# Nanobody variants against a putative Termititenax Zn-dependent hydrolase

Target, a putative Zn-dependent hydrolase of the beta-lactamase fold from Termititenax: MLEIRYFGHSCFWVRSADGLRVLTDPYSDVLGYVLPRTEADIVLISHNHAMHNCLEAVGGCPAVIQSDGYRELNWVKIRGIPSYHDKERGTRHGGNTIFCWDMQAVRFCHLGDLGCLPDVDLLAQIGPVDVLFFPIGGGRTLTPAEAVELLRLIPYKYAVPMHYRTKYNPRPQFGLAEFMERQKDIIIPCPQNVLSLRRQDCKGAPKVVALTYLPVEGEK

Starting nanobody (both chains are numbered sequentially): QVQLQESGGGLVQAGGSLRLSCAASGRTDSIYIVGWFRQAPGKEREFVAAILWNGDYTKYVDSVKGRFTISRDNSKNTVYLEMNSLKPEDTAVYYCGALSRNWDPYSSLNNMNYWGQGTQVTVSS

Here is the predicted structure of the unmutated complex.
Amino acid sequence: MLEIRYFGHSCFWVRSADGLRVLTDPYSDVLGYVLPRTEADIVLISHNHAMHNCLEAVGGCPAVIQSDGYRELNWVKIRGIPSYHDKERGTRHGGNTIFCWDMQAVRFCHLGDLGCLPDVDLLAQIGPVDVLFFPIGGGRTLTPAEAVELLRLIPYKYAVPMHYRTKYNPRPQFGLAEFMERQKDIIIPCPQNVLSLRRQDCKGAPKVVALTYLPVEGEK
Amino acid sequence: QVQLQESGGGLVQAGGSLRLSCAASGRTDSIYIVGWFRQAPGKEREFVAAILWNGDYTKYVDSVKGRFTISRDNSKNTVYLEMNSLKPEDTAVYYCGALSRNWDPYSSLNNMNYWGQGTQVTVSS
């Protein structure tokens, strides 16, 4: 089984059944979350910002990828796709890298701090995915309304919201509740801090799954 | 597999109109994006227009905006390109391309999974 854990903000940890570990956008103590010491083999960094690029807590001698292009590492095929994390195509905050990768025949896509709905050219590069991590917090990222529209544009099986206002990161304009007002039928898994799946679980109707950021230090 | 067949090309005077059709067959339930492309002699193939298979989201190259319209008939698995106010520089072989769910990580508007054979459009002055 693949295991998917949410450590807050845009930081996901994905482990394959054979123990390969991918970590996205590890953050610094600039956020109120405490990133646990975490082992990873591959770290994906969507853009160069302290809320997405801090390796202090990351062990395991990871390969760090923070640029666009195709590569294959440890039999993981990875594509970085350039995009923007503002409404002005990067003129205020520069670029954002969208990462798509395959693990155990499951296709993942992490949109990073995507600021605009993808145009058809970007949609063609992303393609259909099995697991989508997407921002909902607004400001320089997609708003809840834009995020609902995004889910109509990208075919997915599991869509996991990220980058939203919490007590540990009050900066985003919107929280999970504002997204849930617009998106019905959101699943909270049991246990609520992990999504476990196999390739065969990526069949059937698409699902939106809200992971909690447990076990972030000090929470029950 | 998806198969694509273009039709509707021909010879037309400047200012005239044509409607191209791209009929999809095979595993059409897997189609994600359909696009129109064109290639003039001695030039590289260029993007013209694209549409999401499921409806409303379209894109056009700037040189055809306001003159060309891409659309889809869900009942016929067919995508159309309505070309109005044609100019001699629109002369090219027009190709239909499709992305489907079975593509590889190099998918893009310039690297579609499936292509038709093309249909010639010639605009005379």
């Amino acid at each position: 089984m693949l295991e998917i854990r949410y450590f807050g903000h845009s930081c996901f940890w994905v482990r394959s059944a054979d123990g390969l570990r991918v970590l996205t956008d590890p953050y610094s103590d600039v956020l109120g979350y405490v990133l646990p010491r975490t082992e990873a083999d591959i770290v994906l960094i969507s853009h160069n910002h302290a809320m997405h690029n801090c390796l202090e807590a990351v062990g395991g001698c990871p390969a760090v990828i923070q640029s666009d292009g195709y590569r294959e590492l440890n039999w993981v095929k990875i594509r970085g796709i350039p995009s923007y994390h503002d409404k002005e195509r990067g003129t205020r905050h520069g670029g954002n890298t969208i990462f798509c990768w395959d693990m155990q025949a499951v296709r993942f896509c992490h949109l990073g701090d995507l600021g605009c709905l993808p145009d058809v050219d970007l949609l063609a590069q992303i393609g259909p995915v099995d697991v989508l991590f997407f921002p909902i917090g607004g400001g320089r990222t997609l708003t809840p309304a834009e995020a609902v529209e995004l889910l109509r544009l990208i075919p997915y099986k599991y869509a996991v919201p990220m980058h939203y206002r919490t007590k540990y990161n009050p900066r985003p304009q919107f929280g999970l509740a504002e997204f849930m007002e617009r998106q019905k039928d959101i699943i909270i898994p049991c246990p609520q801090n992990v999504l476990s799946l196999r390739r065969q679980d990526c069949k059937g109707a698409p699902k939106v799954v809200a992971l909690t950021y447990l076990p972030v230090e000090g929470e029950k | 597999q998806v198969q694509l067949q273009e039709s509707g090309g021909g010879l037309v005077q400047a200012g005239g109109s044509l409607r191209l059709s791209c009929a999809a067959s095979g595993r059409t339930d897997s189609i994600y994006i359909v696009g129109w492309f064109r290639q003039a002699p001695g030039k590289e193939r260029e993007f013209v227009a694209a549409i999401l298979w499921n409806g409303d989201y379209t894109k056009y190259v700037d040189s055809v905006k306001g003159r060309f319209t891409i659309s889809r008939d869900n009942s016929k698995n067919t995508v159309y390109l309505e070309m109005n106010s044609l100019k001699p520089e629109d002369t090219a072989v027009y190709y239909c391309g499709a992305l489907s769910r079975n593509w590889d990580p190099y998918s893009s508007l310039n690297n579609m999974n499936y292509w038709g054979q093309g249909t010639q459009v010639t605009v005379s002055s």

All structures and effects described here are computed predictions, and binding has not been measured.

## Round 1

The binder mutations p.Leu52Arg/p.Leu109Gln give a large predicted loss. In the template, the starting design, Leu52 (CDR2) lies against target Leu123 and Leu153, and Leu109 (CDR3) against target Val120, Asp121 and Ala124. The variant cannot be placed reliably. Polar groups probably suit these largely hydrophobic patches poorly, though the two effects are not separated here.

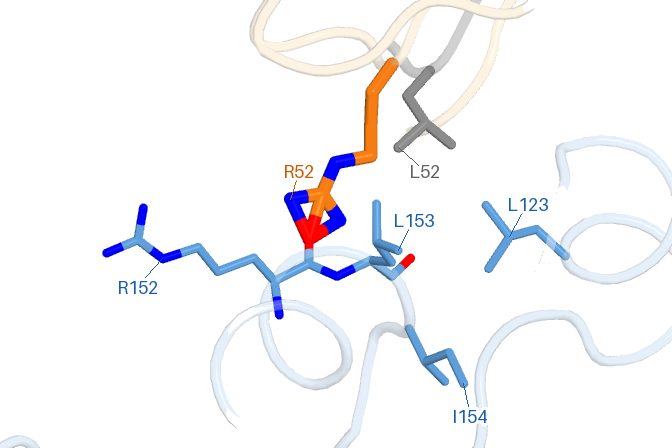
Binder p.Leu52Arg with target Leu123, Arg152, Leu153 and Ile154 (old side chain gray, new orange, target residues blue). Each close-up shows one of several predicted models, with close polar atoms joined by dashes; the discussion ignores those that don't recur across predictions.

## Round 2

With p.Trp103Tyr/p.Pro105Phe, both in CDR3, the modelled interaction gets stronger. Trp103 only grazes target Arg107 and Ile126, whereas Tyr103 hydrogen-bonds to Arg107 and the Ile126 backbone and rests against Gly127 and Pro128. Phe105 retains proline's contact with target Tyr70 and backbone bond to Arg79, and adds Lys77, Ile78, Cys100, Trp101, Asp102 and Arg107. A broad ring plausibly covers these strands better, but neither mutation can be credited alone. Both enter the template.

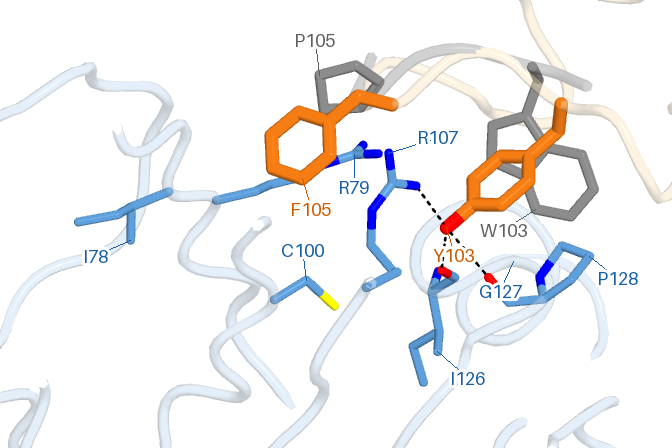
Binder p.Trp103Tyr/p.Pro105Phe with target Ile78, Arg79, Cys100, Arg107, Ile126, Gly127 and Pro128.

## Round 3

The p.Phe105Asn/p.Ser107Ile variant comes out far behind in the prediction. In CDR3, the small, polar Asn105 holds none of phenylalanine's contacts. Ile107 touches target Ala124 but lacks serine's hydrogen bonds to Arg79 and the Ala124 backbone, and binder Tyr103 loses its bond to target Arg107. New polar contacts from binder Tyr32 and Lys59 apparently do not compensate.

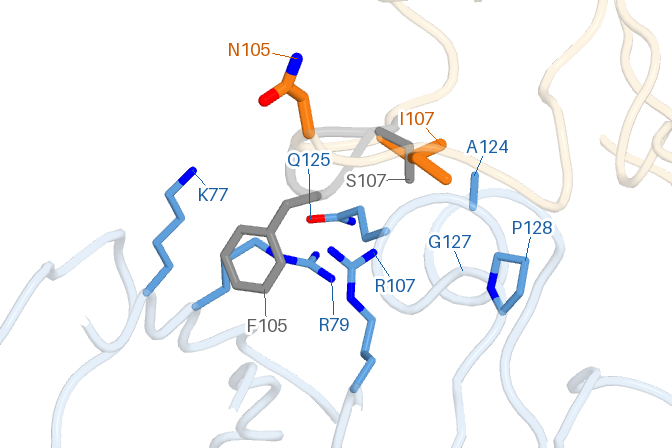
Binder p.Phe105Asn/p.Ser107Ile with target Lys77, Arg79, Arg107, Ala124, Gln125, Gly127 and Pro128.

## Round 4

A large predicted loss follows p.Tyr103Glu/p.Leu109Phe. Despite its complementary charge, Glu103 scarcely reaches target Arg107, and tyrosine's packing and hydrogen bonds disappear. Phe109 meets the same three target residues as leucine. The missing tyrosine contacts are the visible change, although the bulkier residue at 109 may also contribute.

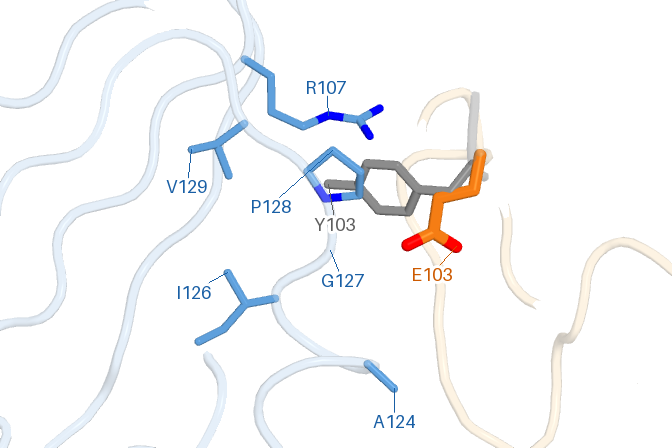
Binder p.Tyr103Glu with target Arg107, Ala124, Ile126, Gly127, Pro128 and Val129.

## Round 5

The modelled interaction gets much weaker with p.Ser107Glu. Binder Ser107 hydrogen-bonds to target Arg79 through its own backbone and also to the backbone of Ala124; the glutamate variant has no dependable placement. Even with an arginine nearby, there may be too little room for a long, charged side chain.

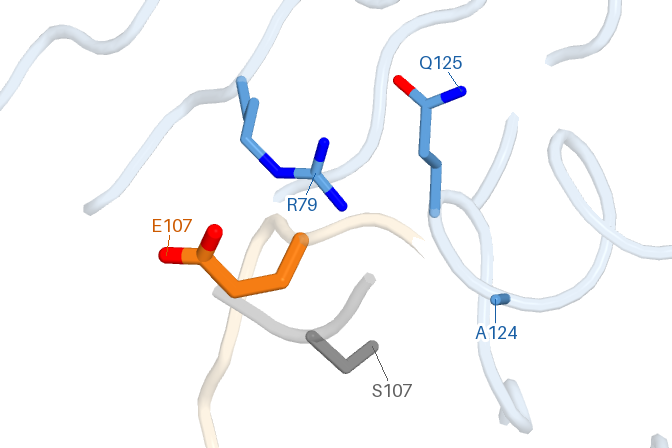
Binder p.Ser107Glu with target Arg79, Ala124 and Gln125.

## Round 6

On its own, p.Leu109Gln produces a large predicted loss. Leucine sits on the target helix at Val120, Asp121 and Ala124, and with glutamine the complex is again uncertain. This suggests that the patch needs a nonpolar partner. The mutation could account for round 1, leaving the effect of binder Arg52 unknown.

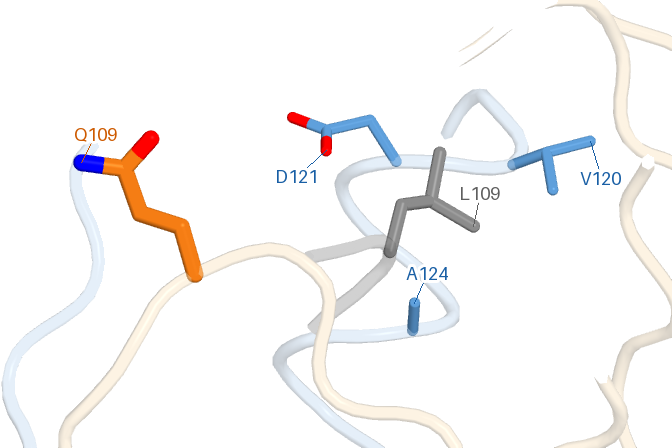
Binder p.Leu109Gln, with the variant overlaid on the earlier design's pose, beside target Val120, Asp121 and Ala124.

## Round 7

The CDR3 mutation p.Arg101Leu comes out ahead in the prediction and is carried forward. Both side chains contact target Pro128 and Pro155, so new contacts do not explain the gain. Leucine may match the nonpolar proline rings better than a flexible, charged arginine.

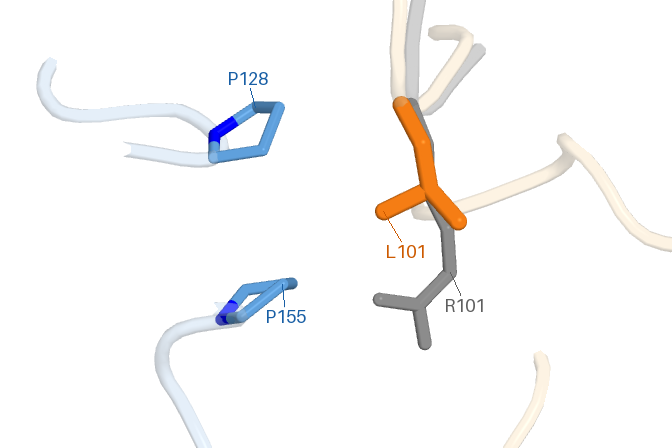
Binder p.Arg101Leu with target Pro128 and Pro155.

## Round 8

In CDR2, p.Gly55Val brings a predicted gain and joins the template. Glycine has no persistent contact, while valine leans on target Arg152, presumably along its aliphatic stretch. Binder Leu52 also picks up target Val120 and Leu153, although Tyr32 leaves Leu123. Wider coverage of the helical surface is a likely explanation.

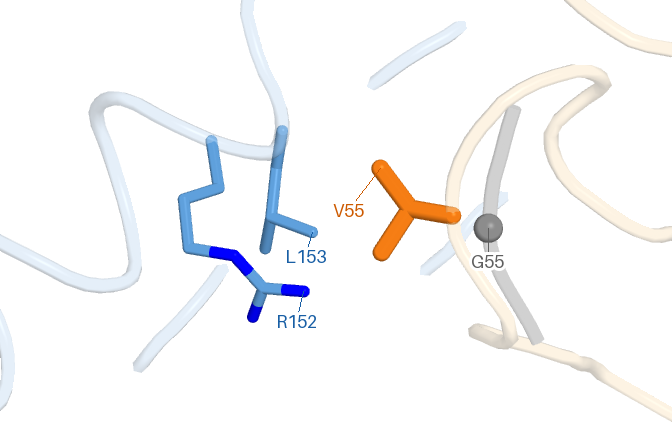
Binder p.Gly55Val with target Arg152 and Leu153.

## Round 9

With p.Leu99Lys the prediction is essentially unchanged, and the template keeps leucine. Either CDR3 side chain touches target Ala124, so lysine's hydrocarbon stem may suffice. Binder Ile33 loses target Leu123, and Tyr103 its bond to the Gly127 backbone, at no evident cost.

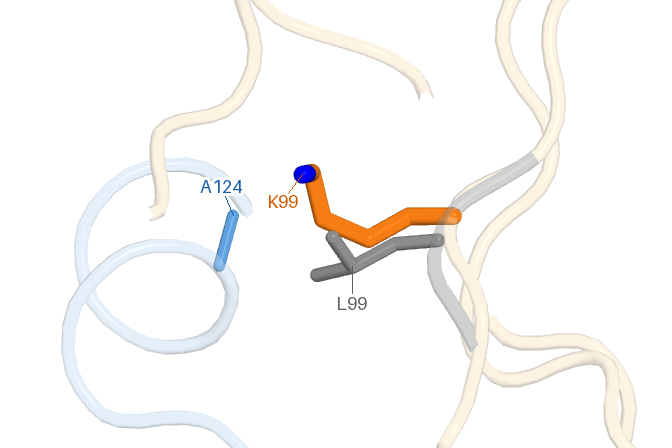
Binder p.Leu99Lys with target Ala124.

## Round 10

The CDR1 variant p.Tyr32Leu falls behind in the prediction. Tyrosine spans target Gly127, Pro128 and Pro155 and hydrogen-bonds to the Leu153 backbone. Leucine, shorter and without a hydroxyl, reaches only Pro155, which probably explains the loss. The two neighboring contacts lost in round 9 disappear here too.

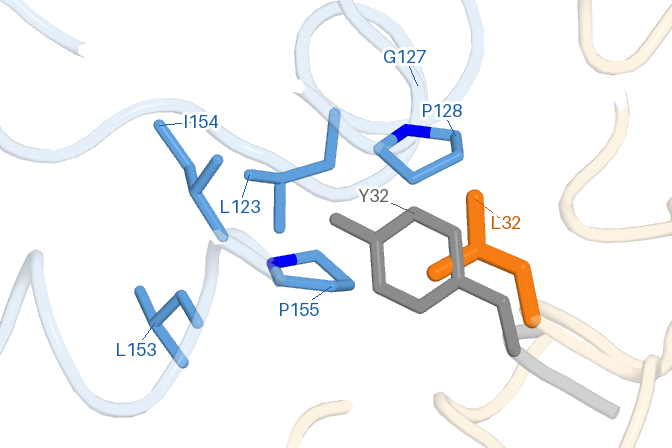
Binder p.Tyr32Leu with target Leu123, Gly127, Pro128, Leu153, Ile154 and Pro155.

## Round 11

The pair p.Thr58Gly/p.Asp104Tyr is about level with the template in the prediction and is not kept. CDR2 position 58 only brushes target Val120 with either residue. In CDR3, Asp104 grazes target Arg107 and Tyr104 finds no stable partner. Both positions appear peripheral. Meanwhile, binder Tyr103 trades its links to target Ile126 and Gly127 for packing against Arg107.

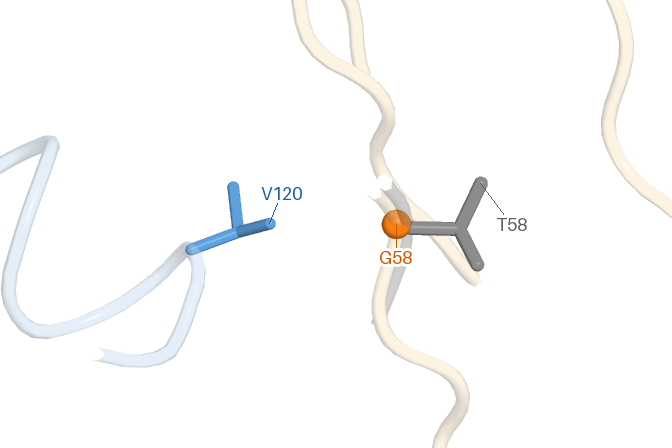
Binder p.Thr58Gly with target Val120.

## Round 12

The modelled interaction holds steady with p.Lys59Gln/p.Phe105Tyr, and the template is retained. In CDR2, Gln59 exchanges lysine's salt bridge to target Asp119 for hydrogen bonds to the Val120 and Asp121 backbone. Tyr105 packs against fewer residues than phenylalanine but bonds to target Asp102. Binder Ser107 loses its bond to Arg79, while Leu109 gains one to Asp121. These exchanges may roughly cancel.

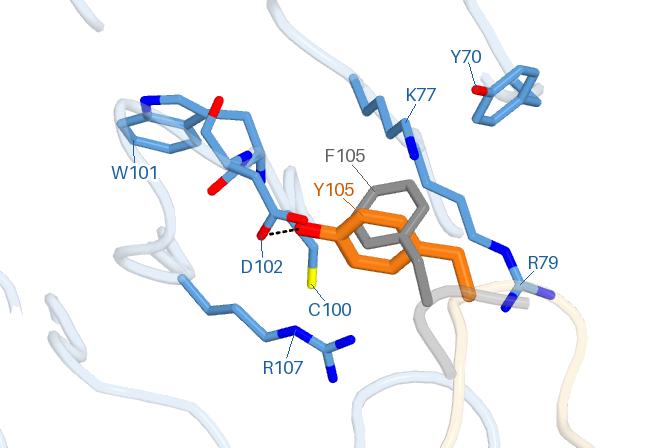
Binder p.Phe105Tyr with target Tyr70, Lys77, Arg79, Cys100, Trp101, Asp102 and Arg107.

## Round 13

For p.Ser108Val, the result is a large predicted loss. This CDR3 serine has only marginal contact with target Ala124 and Gln125, and valine has none that lasts. Binder Ser107 loses its bond to Arg79, but that also happens in round 12, so the contacts explain little. The branched side chain may distort the loop.

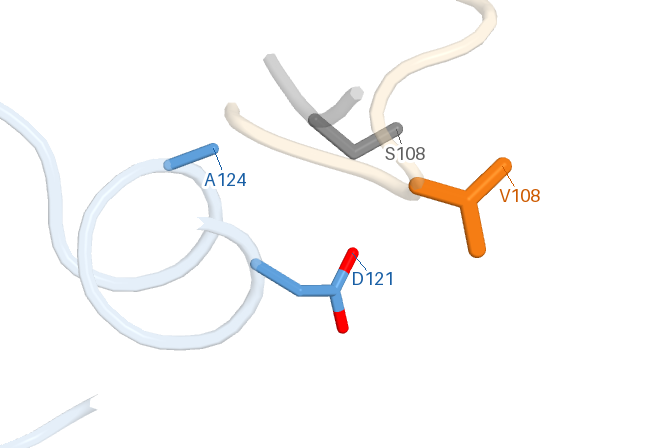
Binder p.Ser108Val with target Asp121 and Ala124.

## Round 14

Introducing p.Leu109His makes the modelled interaction much weaker. Histidine gives up leucine's packing on target Val120, Asp121 and Ala124, and binder Tyr103 loses its links to Ile126 and Gly127. As with glutamine, a more polar side chain seems ill suited to this helix face.

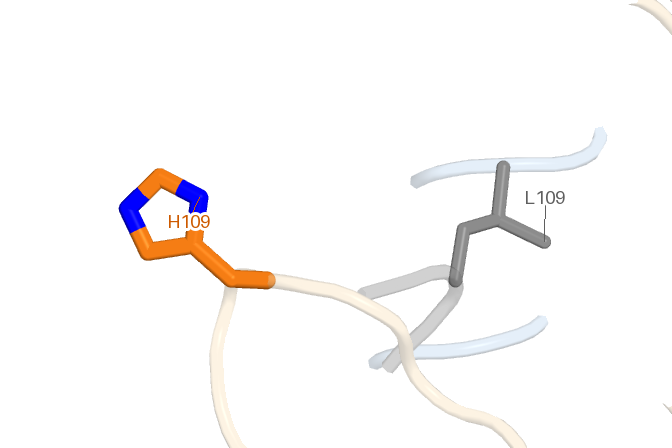
Binder p.Leu109His, with the old binder overlaid on the new pose and no target residue near enough to draw.

## Round 15

The CDR3 mutation p.Ser100Asn makes no appreciable predicted difference and is not adopted. Neither residue consistently touches the target. Binder Tyr103 again loses its links to target Ile126 and Gly127, suggesting that these are individually dispensable.

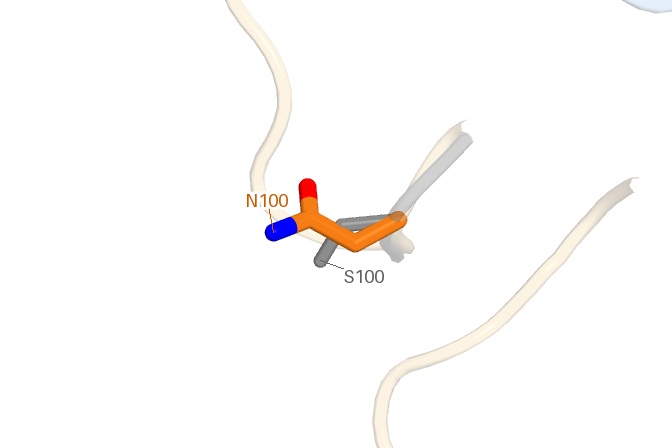
Binder p.Ser100Asn, with no target residue near enough to draw.

## Resulting design and target preferences

The best design is the round 8 template, p.Gly55Val/p.Arg101Leu/p.Trp103Tyr/p.Pro105Phe, which comes out far ahead of the starting nanobody in the prediction, with a confidently modelled interface.

Final sequence: QVQLQESGGGLVQAGGSLRLSCAASGRTDSIYIVGWFRQAPGKEREFVAAILWNVDYTKYVDSVKGRFTISRDNSKNTVYLEMNSLKPEDTAVYYCGALSLNYDFYSSLNNMNYWGQGTQVTVSS

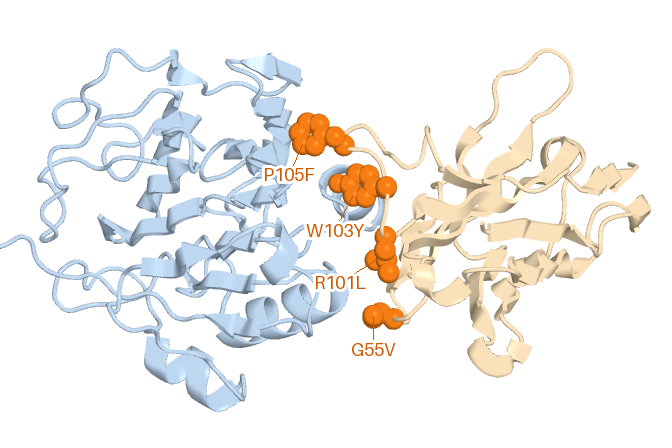
The final complex, with the target pale blue, the binder pale orange and side chains that differ from the start as orange spheres.

The predictions favor nonpolar coverage of the target helices: binder Leu109 on Val120 and Ala124, and Val55 on Arg152. Binder Ile33, Leu52 and Tyr57 also cover the Val120, Leu123 and Leu153 patch, though none is tested alone. Around target Pro128 and Pro155, the preference is for Leu101 and for Tyr32, which combines a ring with a backbone-directed hydrogen bond. Tyr103 beside target Gly127 and an aromatic residue at 105, over the strands around Arg79, are favored as a pair.

Small serines appear best retained at binder 107 and 108. The predictions argue against glutamine or histidine at 109, glutamate at 107, valine at 108 and leucine at 32, and variants lacking the ring at 103 or 105 fare poorly, although each carries a second mutation. Binder positions 58, 59, 99, 100 and 104 tolerate the substitutions tried, without a predicted gain.